Designing a minibinder against a DUF5071 domain-containing protein

A tryptophan in a loop, with an aspartate and a lysine nearby, marks this site on a DUF5071 domain-containing protein from Pseudomonadota. Further along lie a small nonpolar patch and several more acidic side chains. Every structure and binding outcome here is a prediction drawn from modelled complexes, with nothing measured.

Target sequence: MRSDLAALLPKDKMDTERAKAIIALNHAEVEPLLPALLEWMQDINWPVAQVLQPFLARVGRPLAPHVRNVLETDDDVWKGWVLRHIVAESPELQAMLGGDIERLANHPTPGERAEELDILAKELLA

Starting binder, 82 residues: MSAAERERERERALRRLRRSIPRKLAWMAERGFLKAGPIEAYVAEEIREQIADLEVDLEEFVRVASRAARELGLERIFRGLR

Structure prediction before any mutation:
């Protein structure tokens, strides 16, 4: 990521002003930032996450490879926040991530099951 | 909401916090978001942000979170917090 783009990222979980500035950028400027913005979704209760969540839920297709990367981690709580607050509100992401959602529904890891991601995935497929 | 439903929701929130706090603190420390201070204060802050009205045993949470952080190889981060 270019250093001038990295400077736009929030400086801590309370830096809602940078978060607001980012979501006002045009699509070309935002796309390189998307993976870093998803890291702020590690806790939906963080003020920065609250500002970013409605925007990320509207991004659609450009977010799909980055959501897939989150689903491939072992951070099952992060997966849960992303599924519940981004994917569940985005029909486009649900369509693009159908295979990943089916895997969660049918073959969850023990940690994914502990976070009830299989139940959530089944609800998304219904 | 019934008392049984509130208790199940409380249990899910506590489980989520135990699993996530070490990772969140590690991520924040790596980026310089944490100031000098005791890890107990950061753990308490994260709990309060999610479970404001929940009675919790903070000492138990700190012990569990610290053990999990060690298992994830995060001892250096703990030396940086006072």
């Amino acid at each position: 990521m270019r250093s001038d783009l990295a400077a736009l990222l929030p400086k801590d979980k309370m830096d809602t002003e940078r978060a607001k500035a980012i979501i006002a950028l045009n699509h070309a400027e935002v796309e390189p930032l998307l993976p870093a913005l998803l890291e702020w979704m590690q806790d939906i209760n963080w003020p920065v996450a609250q500002v970013l969540q409605p925007f990320l839920a509207r991004v659609g297709r450009p977010l799909a490879p980055h959501v897939r990367n989150v689903l491939e981690t072992d951070d099952d709580v992060w997966k849960g926040w992303v599924l519940r607050h981004i994917v569940a509100e985005s029909p486009e992401l649900q369509a693009m991530l159908g295979g990943d959602i089916e895997r969660l529904a049918n073959h969850p890891t023990p940690g994914e099951r502990a976070e009830e991601l299989d139940i959530l995935a089944k609800e998304l497929l219904a | 909401m019934s008392a049984a439903e509130r208790e199940r929701e409380r249990e899910r929130a506590l489980r989520r916090l135990r699993r996530s706090i070490p990772r969140k603190l590690a991520w924040m420390a790596e980026r310089g978001f944490l100031k000098a201070g005791p890890i107990e204060a950061y753990v308490a802050e994260e709990i309060r942000e999610q479970i404001a009205d929940l009675e919790v045993d903070l000492e138990e949470f700190v012990r569990v979170a610290s053990r999990a952080a060690r298992e994830l190889g995060l001892e250096r981060i703990f030396r940086g917090l006072r």

The binder lays its first helix along the site, while the following loop and second helix approach the target's Lys13 and that tryptophan, Trp46. All substitutions are in the binder. Each round modifies the current lead, initially the starting design, and is judged against it.

Round 1. Problem: Does Ser20Met leave predicted binding intact? Solution: No, it impairs it. Ser20, in the binder's first helix, rests against the target's Val77, and with methionine the model finds no reliable placement for the binder. A greasy side chain might seem a natural partner for valine, but there may be room here only for something small. The lead is unchanged.

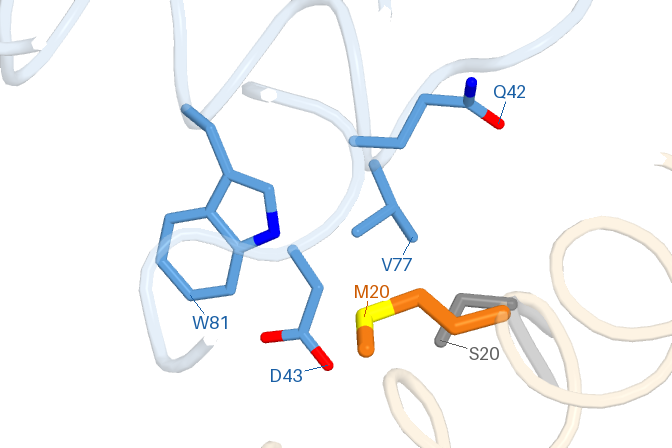
Ser20Met near the target's Gln42, Asp43, Val77 and Trp81, with the old side chain in gray, the new one in orange and target residues in blue. Only one of the repeated predictions is pictured each time, with dashes for its possible hydrogen bonds; the text follows the consensus of the predictions, so the two can differ.

Round 2. Problem: Do Lys24Ser and Glu46Asp together make this a better or a worse binder? Solution: A worse one, by prediction. Lys24, in the first helix, forms a salt bridge with the target's Asp43 and leans on its Trp46. Glu46, in the second helix, pairs with the target's Lys13 and hydrogen-bonds to Trp46, despite lying close to the like-charged Asp43. The variant has no trustworthy pose. Both replacements are shorter and may fail to reach these partners, though their effects cannot be separated.

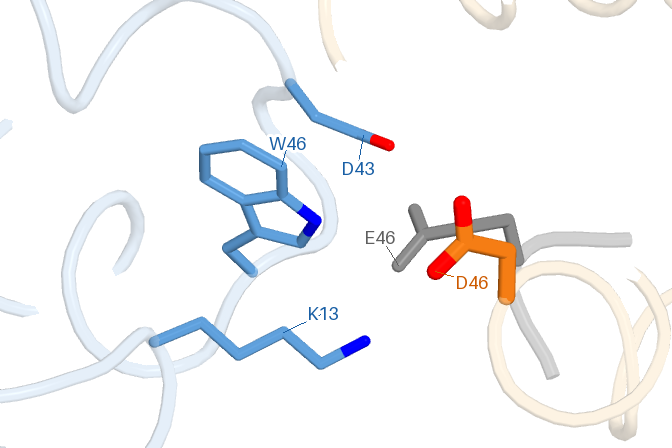
Glu46Asp, laid onto the earlier design's pose, with the target's Lys13, Asp43 and Trp46.

Round 3. Problem: How does Arg16Lys affect the bound state? Solution: The modelled bound state is strongly destabilised. Arg16, in the first helix, lies against the target's Val77 and Trp81, and lysine leaves the docking uncertain. Since the positive charge is retained, shape probably matters: arginine's flat guanidinium group can cover an aromatic surface in a way that lysine's small amino tip cannot.

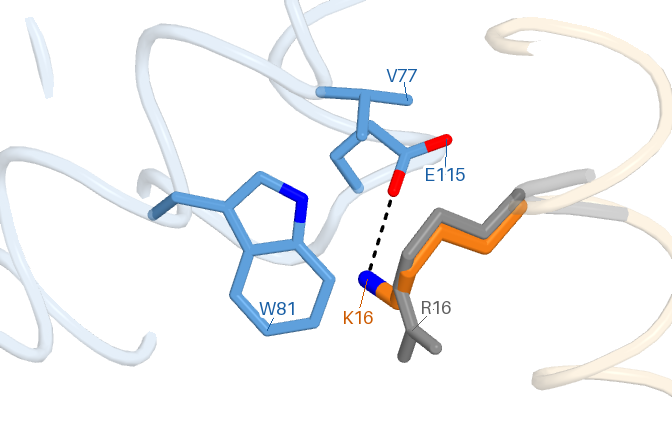
Arg16Lys beside the target's Val77, Trp81 and Glu115.

Round 4. Problem: Is complex formation favoured or disfavoured by Arg31Tyr? Solution: Heavily disfavoured, in the prediction. Arg31, late in the first helix, makes a salt bridge with the target's Glu39. Tyrosine has no positive charge to offer, and no convincing complex emerges. That ion pair likely helps to hold this end of the helix down.

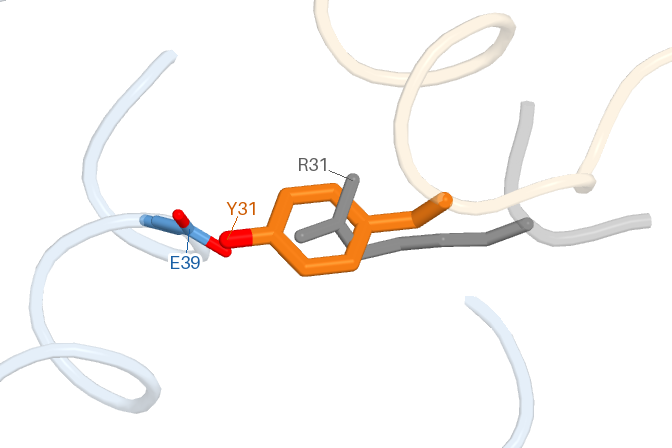
Arg31Tyr, overlaid on the earlier design's pose, with the target's Glu39.

Round 5. Problem: Is binding expected to survive Arg16Val intact? Solution: No, it is predicted to suffer badly. The arginine's packing against the target's Val77 and Trp81 gives way to an unsettled pose. Valine is nonpolar, but it is also short and poorly suited to helices. Together with the lysine result, this suggests that the position needs arginine's reach and broad tip.

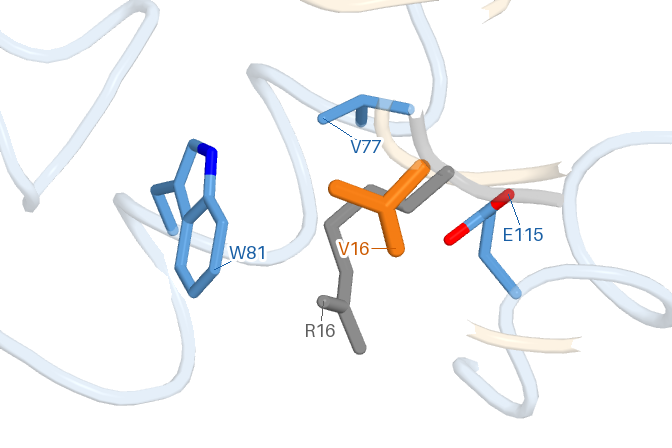
Arg16Val, placed on the earlier design's pose, with the target's Val77, Trp81 and Glu115.

Round 6. Problem: Would Arg16Met, Ser20Asn and Glu49His yield a better or a worse binder? Solution: A far worse predicted binder. The first two alter the residues facing the target's Val77, while the third replaces a second-helix glutamate that pairs with its Lys13. The model cannot place this variant with confidence. Losing Arg16 could be enough, judging by earlier rounds, but no single substitution can be blamed.

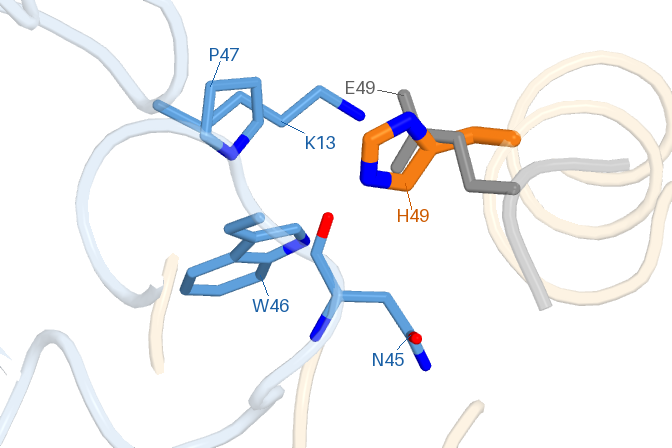
Glu49His, superimposed on the earlier design's pose, with the target's Lys13, Asn45, Trp46 and Pro47.

Round 7. Problem: What is the impact of Trp27Gln, Phe33Arg and Glu49Leu on the bound state? Solution: It is computed to be much less stable. Trp27, in the first helix, nestles among the target's Glu39, Trp40, Gln42 and Trp46, and hydrogen-bonds to Glu39. The binder's loop residue Phe33 touches the target's Lys11, Asp12 and Trp40. Both rings are removed, along with the charge that pairs Glu49 with the target's Lys13, and no dependable pose remains. The loss of so much aromatic surface is a plausible cause.

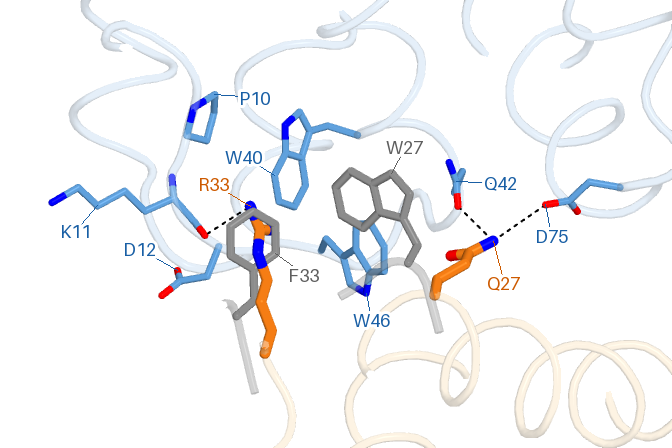
Phe33Arg and Trp27Gln with nearby target residues, including Lys11, Asp12, Trp40, Gln42 and Trp46.

Round 8. Problem: Do Arg16Leu and Phe33Lys favour or disfavour the complex? Solution: They strongly disfavour it in the model. Leucine replaces the arginine lying on the target's Val77 and Trp81, and lysine puts a charge where a ring met its Trp40. The binder's position becomes uncertain. Either change could be responsible, and the starting design remains the lead.

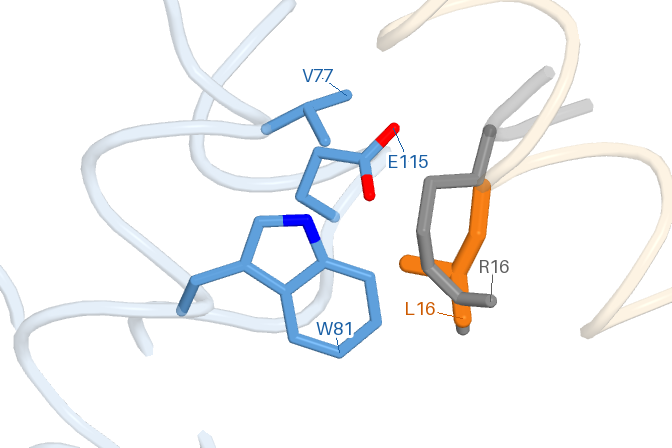
Arg16Leu, laid onto the earlier design's pose, with the target's Val77, Trp81 and Glu115.

Round 9. Problem: Do Phe33Met, Lys35Arg and Glu49Phe leave predicted binding intact? Solution: Yes, and they improve it greatly. Position 49 gives up its salt bridge with the target's Lys13, but the new ring packs against Lys13, Asn45, Trp46 and Pro47, and its backbone hydrogen-bonds to Asn45. Met33 keeps the contact with the target's Trp40, while loop position 35 has no steady contact before or after. Nearby, the binder's Glu45 and Glu46 gain packing on the target's Lys13 and Trp46 respectively, and Lys24 loses some against Asp43. The snug fit of Phe49 is the likeliest explanation, although it is not tested alone. All three substitutions enter the current lead.

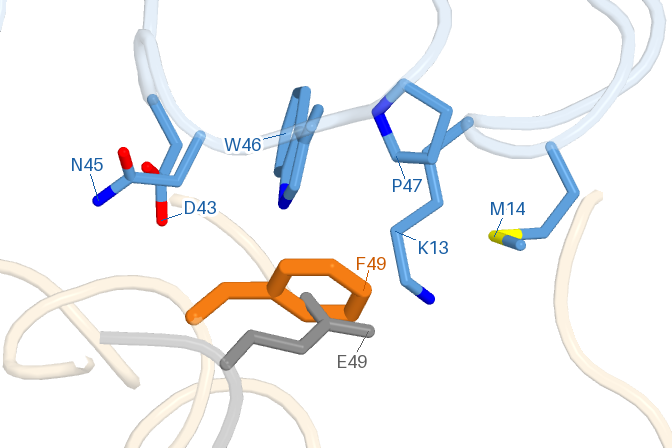
Glu49Phe among the target's Lys13, Met14, Asp43, Asn45, Trp46 and Pro47.

Round 10. Problem: Is the binder better or worse with Glu46Tyr and Gln50Asp? Solution: Much worse, according to the prediction. Tyrosine removes the carboxylate with which Glu46 engages the target's Lys13 and Trp46. The binder's loop residue Gln50 only grazes the target's Asp43 and Asn45, and aspartate brings a negative charge into that neighbourhood. No credible pose results, perhaps through the lost salt bridge, new repulsion or both.

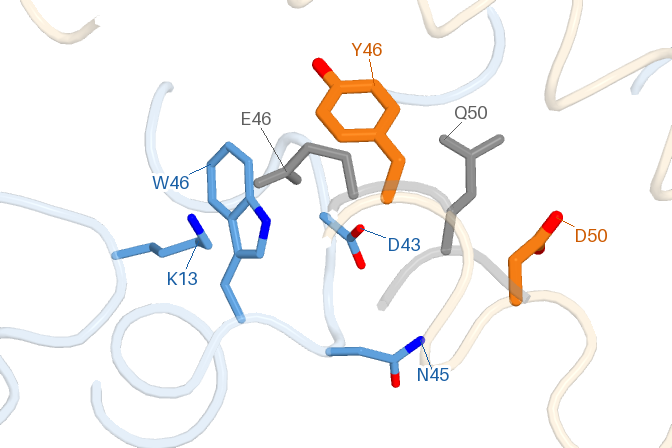
Glu46Tyr and Gln50Asp, overlaid on the earlier design's pose, with the target's Lys13, Asp43, Asn45 and Trp46.

Round 11. Problem: How would you characterise the effect of Met33Glu on the bound state? Solution: The predicted bound state is severely destabilised. Met33 rests on the target's Trp40, whereas the glutamate variant cannot be docked reliably. A carboxylate is a poor partner for a tryptophan face, and the target's Asp12 is close by. This loop position seems to prefer an uncharged, greasy side chain.

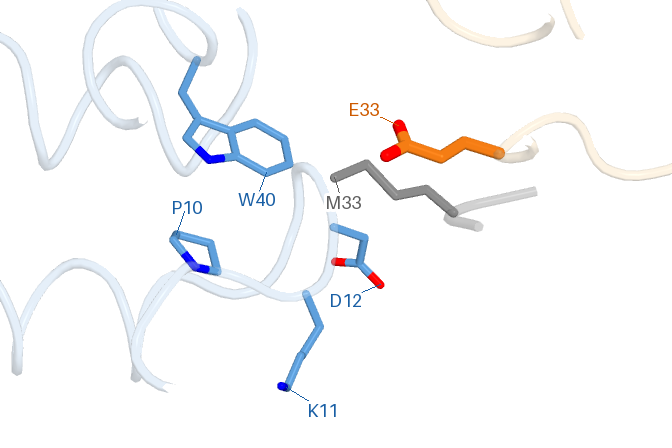
Met33Glu near the target's Pro10, Lys11, Asp12 and Trp40.

Round 12. Problem: Is complex formation favoured or disfavoured by Ala26Lys? Solution: Strongly favoured, as modelled. Position 26, in the first helix, makes no lasting target contact with either side chain, so direct contacts do not explain the gain. Elsewhere, the binder's Arg15 gains a salt bridge with the target's Glu115, Arg23 a hydrogen bond to the backbone of its Asp74, and Gln50 one to its Asn45, while Glu46 loses its packing on the target's Trp46. Extra positive charge may suit this acidic site, or the helix may settle differently. Lys26 joins the current lead.

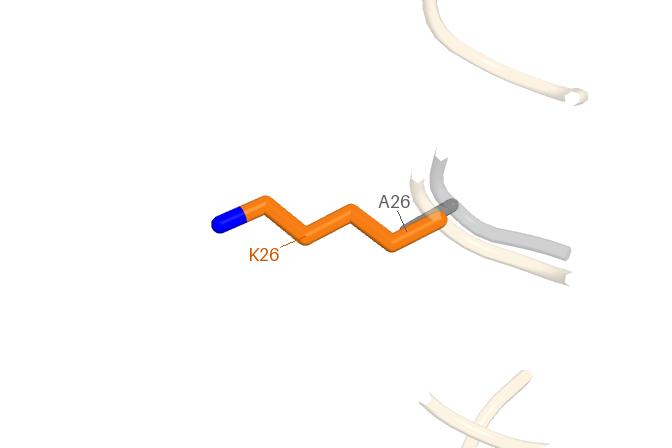
Ala26Lys, with no target residue close enough to be drawn.

Round 13. Problem: Does the expected binding hold up after Arg19Gln, Arg23Tyr and Lys24Phe? Solution: No, it is predicted to fall sharply. Arg19 forms salt bridges with the target's Asp76 and Glu115, Arg23 with its Asp74, and Lys24 with its Asp43. All of these first-helix charges disappear together, and the model no longer settles on a pose. Their individual worth is unresolved, but neutral side chains seem poor substitutes opposite so many carboxylates.

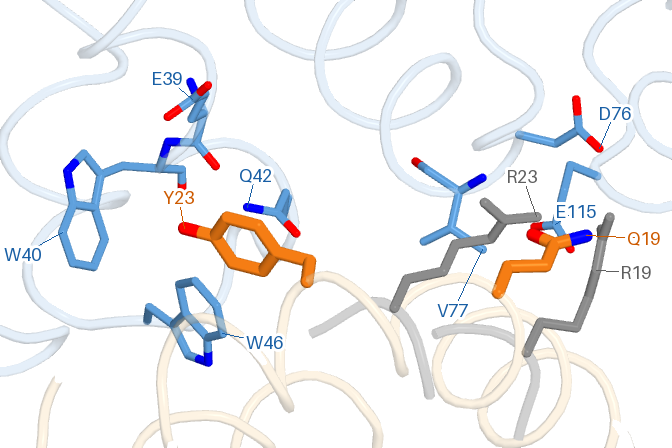
Arg19Gln and Arg23Tyr, placed on the earlier design's pose, with target residues including Trp40, Trp46, Asp76, Val77 and Glu115.

Round 14. Problem: Do Met28Glu and Ile51Pro make for a better or a worse binder? Solution: A better predicted binder. In the current lead, Met28 of the first helix merely brushes the target's Lys13; glutamate packs against it and forms a salt bridge. Loop position 51 has no steady contact as either isoleucine or proline. The binder's Lys24 gains packing on the target's Gln42, while Glu45 loses packing on Lys13 and Gln50 loses a hydrogen bond to Asp43. The new ion pair is an appealing explanation, though proline may also help by stiffening the loop. Both substitutions are kept.

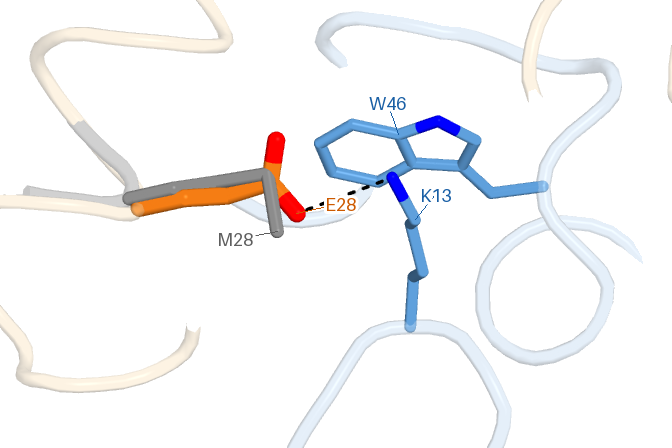
Met28Glu beside the target's Lys13 and Trp46.

Round 15. Problem: What do Arg12Leu, Glu45Ala and Glu46Lys do to the bound state? Solution: They greatly destabilise it in the model. Arg12, in the first helix, pairs with the target's Glu116, while Glu45 and Glu46, in the second, both pair with its Lys13. The substitutions remove the charges behind these bridges and set a lysine opposite a lysine, leaving no well-defined complex. Poorer charge matching is the probable cause, with each substitution's share unknown.

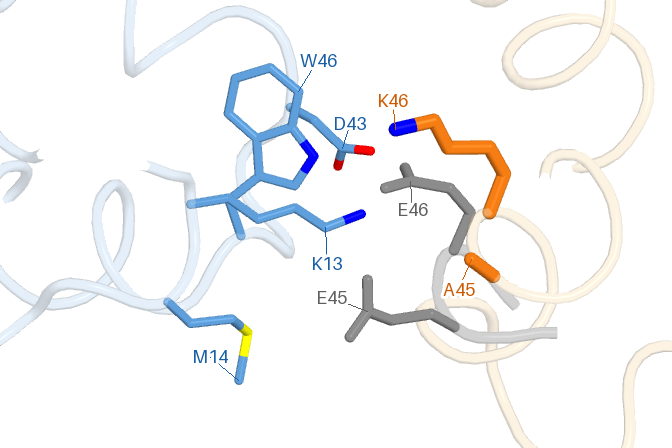
Glu46Lys and Glu45Ala near the target's Lys13, Met14, Asp43 and Trp46.

Round 16. Problem: Is the complex favoured or disfavoured by Met33Arg, Tyr42Trp and Gln50Asp? Solution: Strongly disfavoured, by prediction. Arg33 still touches the target's Trp40, trading packing on Asp12 for a hydrogen bond to the Lys11 backbone. Position 42, in the binder's second helix, only skims the target's Lys13 with either ring. Asp50 keeps the hydrogen bond to the target's Asn45 but sits near the like-charged Asp43. Farther off, the binder's Arg15 lets go of the target's Ala114 and Glu115, and Arg16 leaves its Val77. Repulsion and a loosened first helix may outweigh the new bond, so the lead stands.

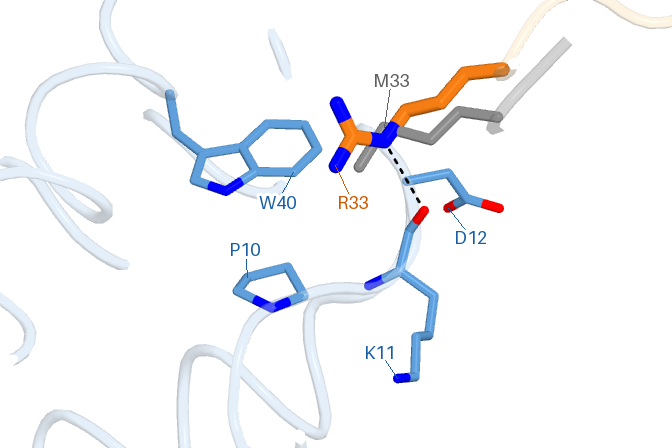
Met33Arg with the target's Pro10, Lys11, Asp12 and Trp40.

The best design overall comes from round 14 and carries Ala26Lys, Met28Glu, Phe33Met, Lys35Arg, Glu49Phe and Ile51Pro. It is predicted to bind far better than the start, with a confidently modelled interface.

Final sequence: MSAAERERERERALRRLRRSIPRKLKWEAERGMLRAGPIEAYVAEEIRFQPADLEVDLEEFVRVASRAARELGLERIFRGLR

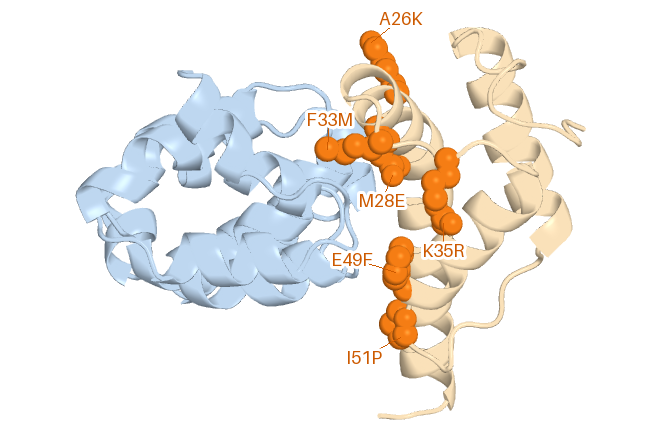
The whole final complex, with the target in pale blue, the binder in pale orange and side chains that differ from the start as orange spheres.

What does this target want from a binder? The predictions favour a positively charged first helix, with arginines at 12, 15, 19, 23 and 31 and lysine at 24 facing the target's acidic residues. Lysine at 26 helps without a steady contact. Position 16 does best as arginine, lying on the target's Val77 and Trp81. Around the target's Trp40 and Trp46, the favoured arrangement is tryptophan at binder position 27, a nonpolar residue such as methionine at 33, and phenylalanine at 49. The target's Lys13 is well served by glutamates at 28, 45 and 46, and its Asn45 by a neutral glutamine at 50.

The predictions argue against replacing Arg16 or Arg31, adding bulk at 20, or putting a charge at 33. They also discourage aspartate at 50 and the removal of the salt-bridging side chains at 12, 19, 23, 24, 45 and 46, although that evidence comes only from combined substitutions.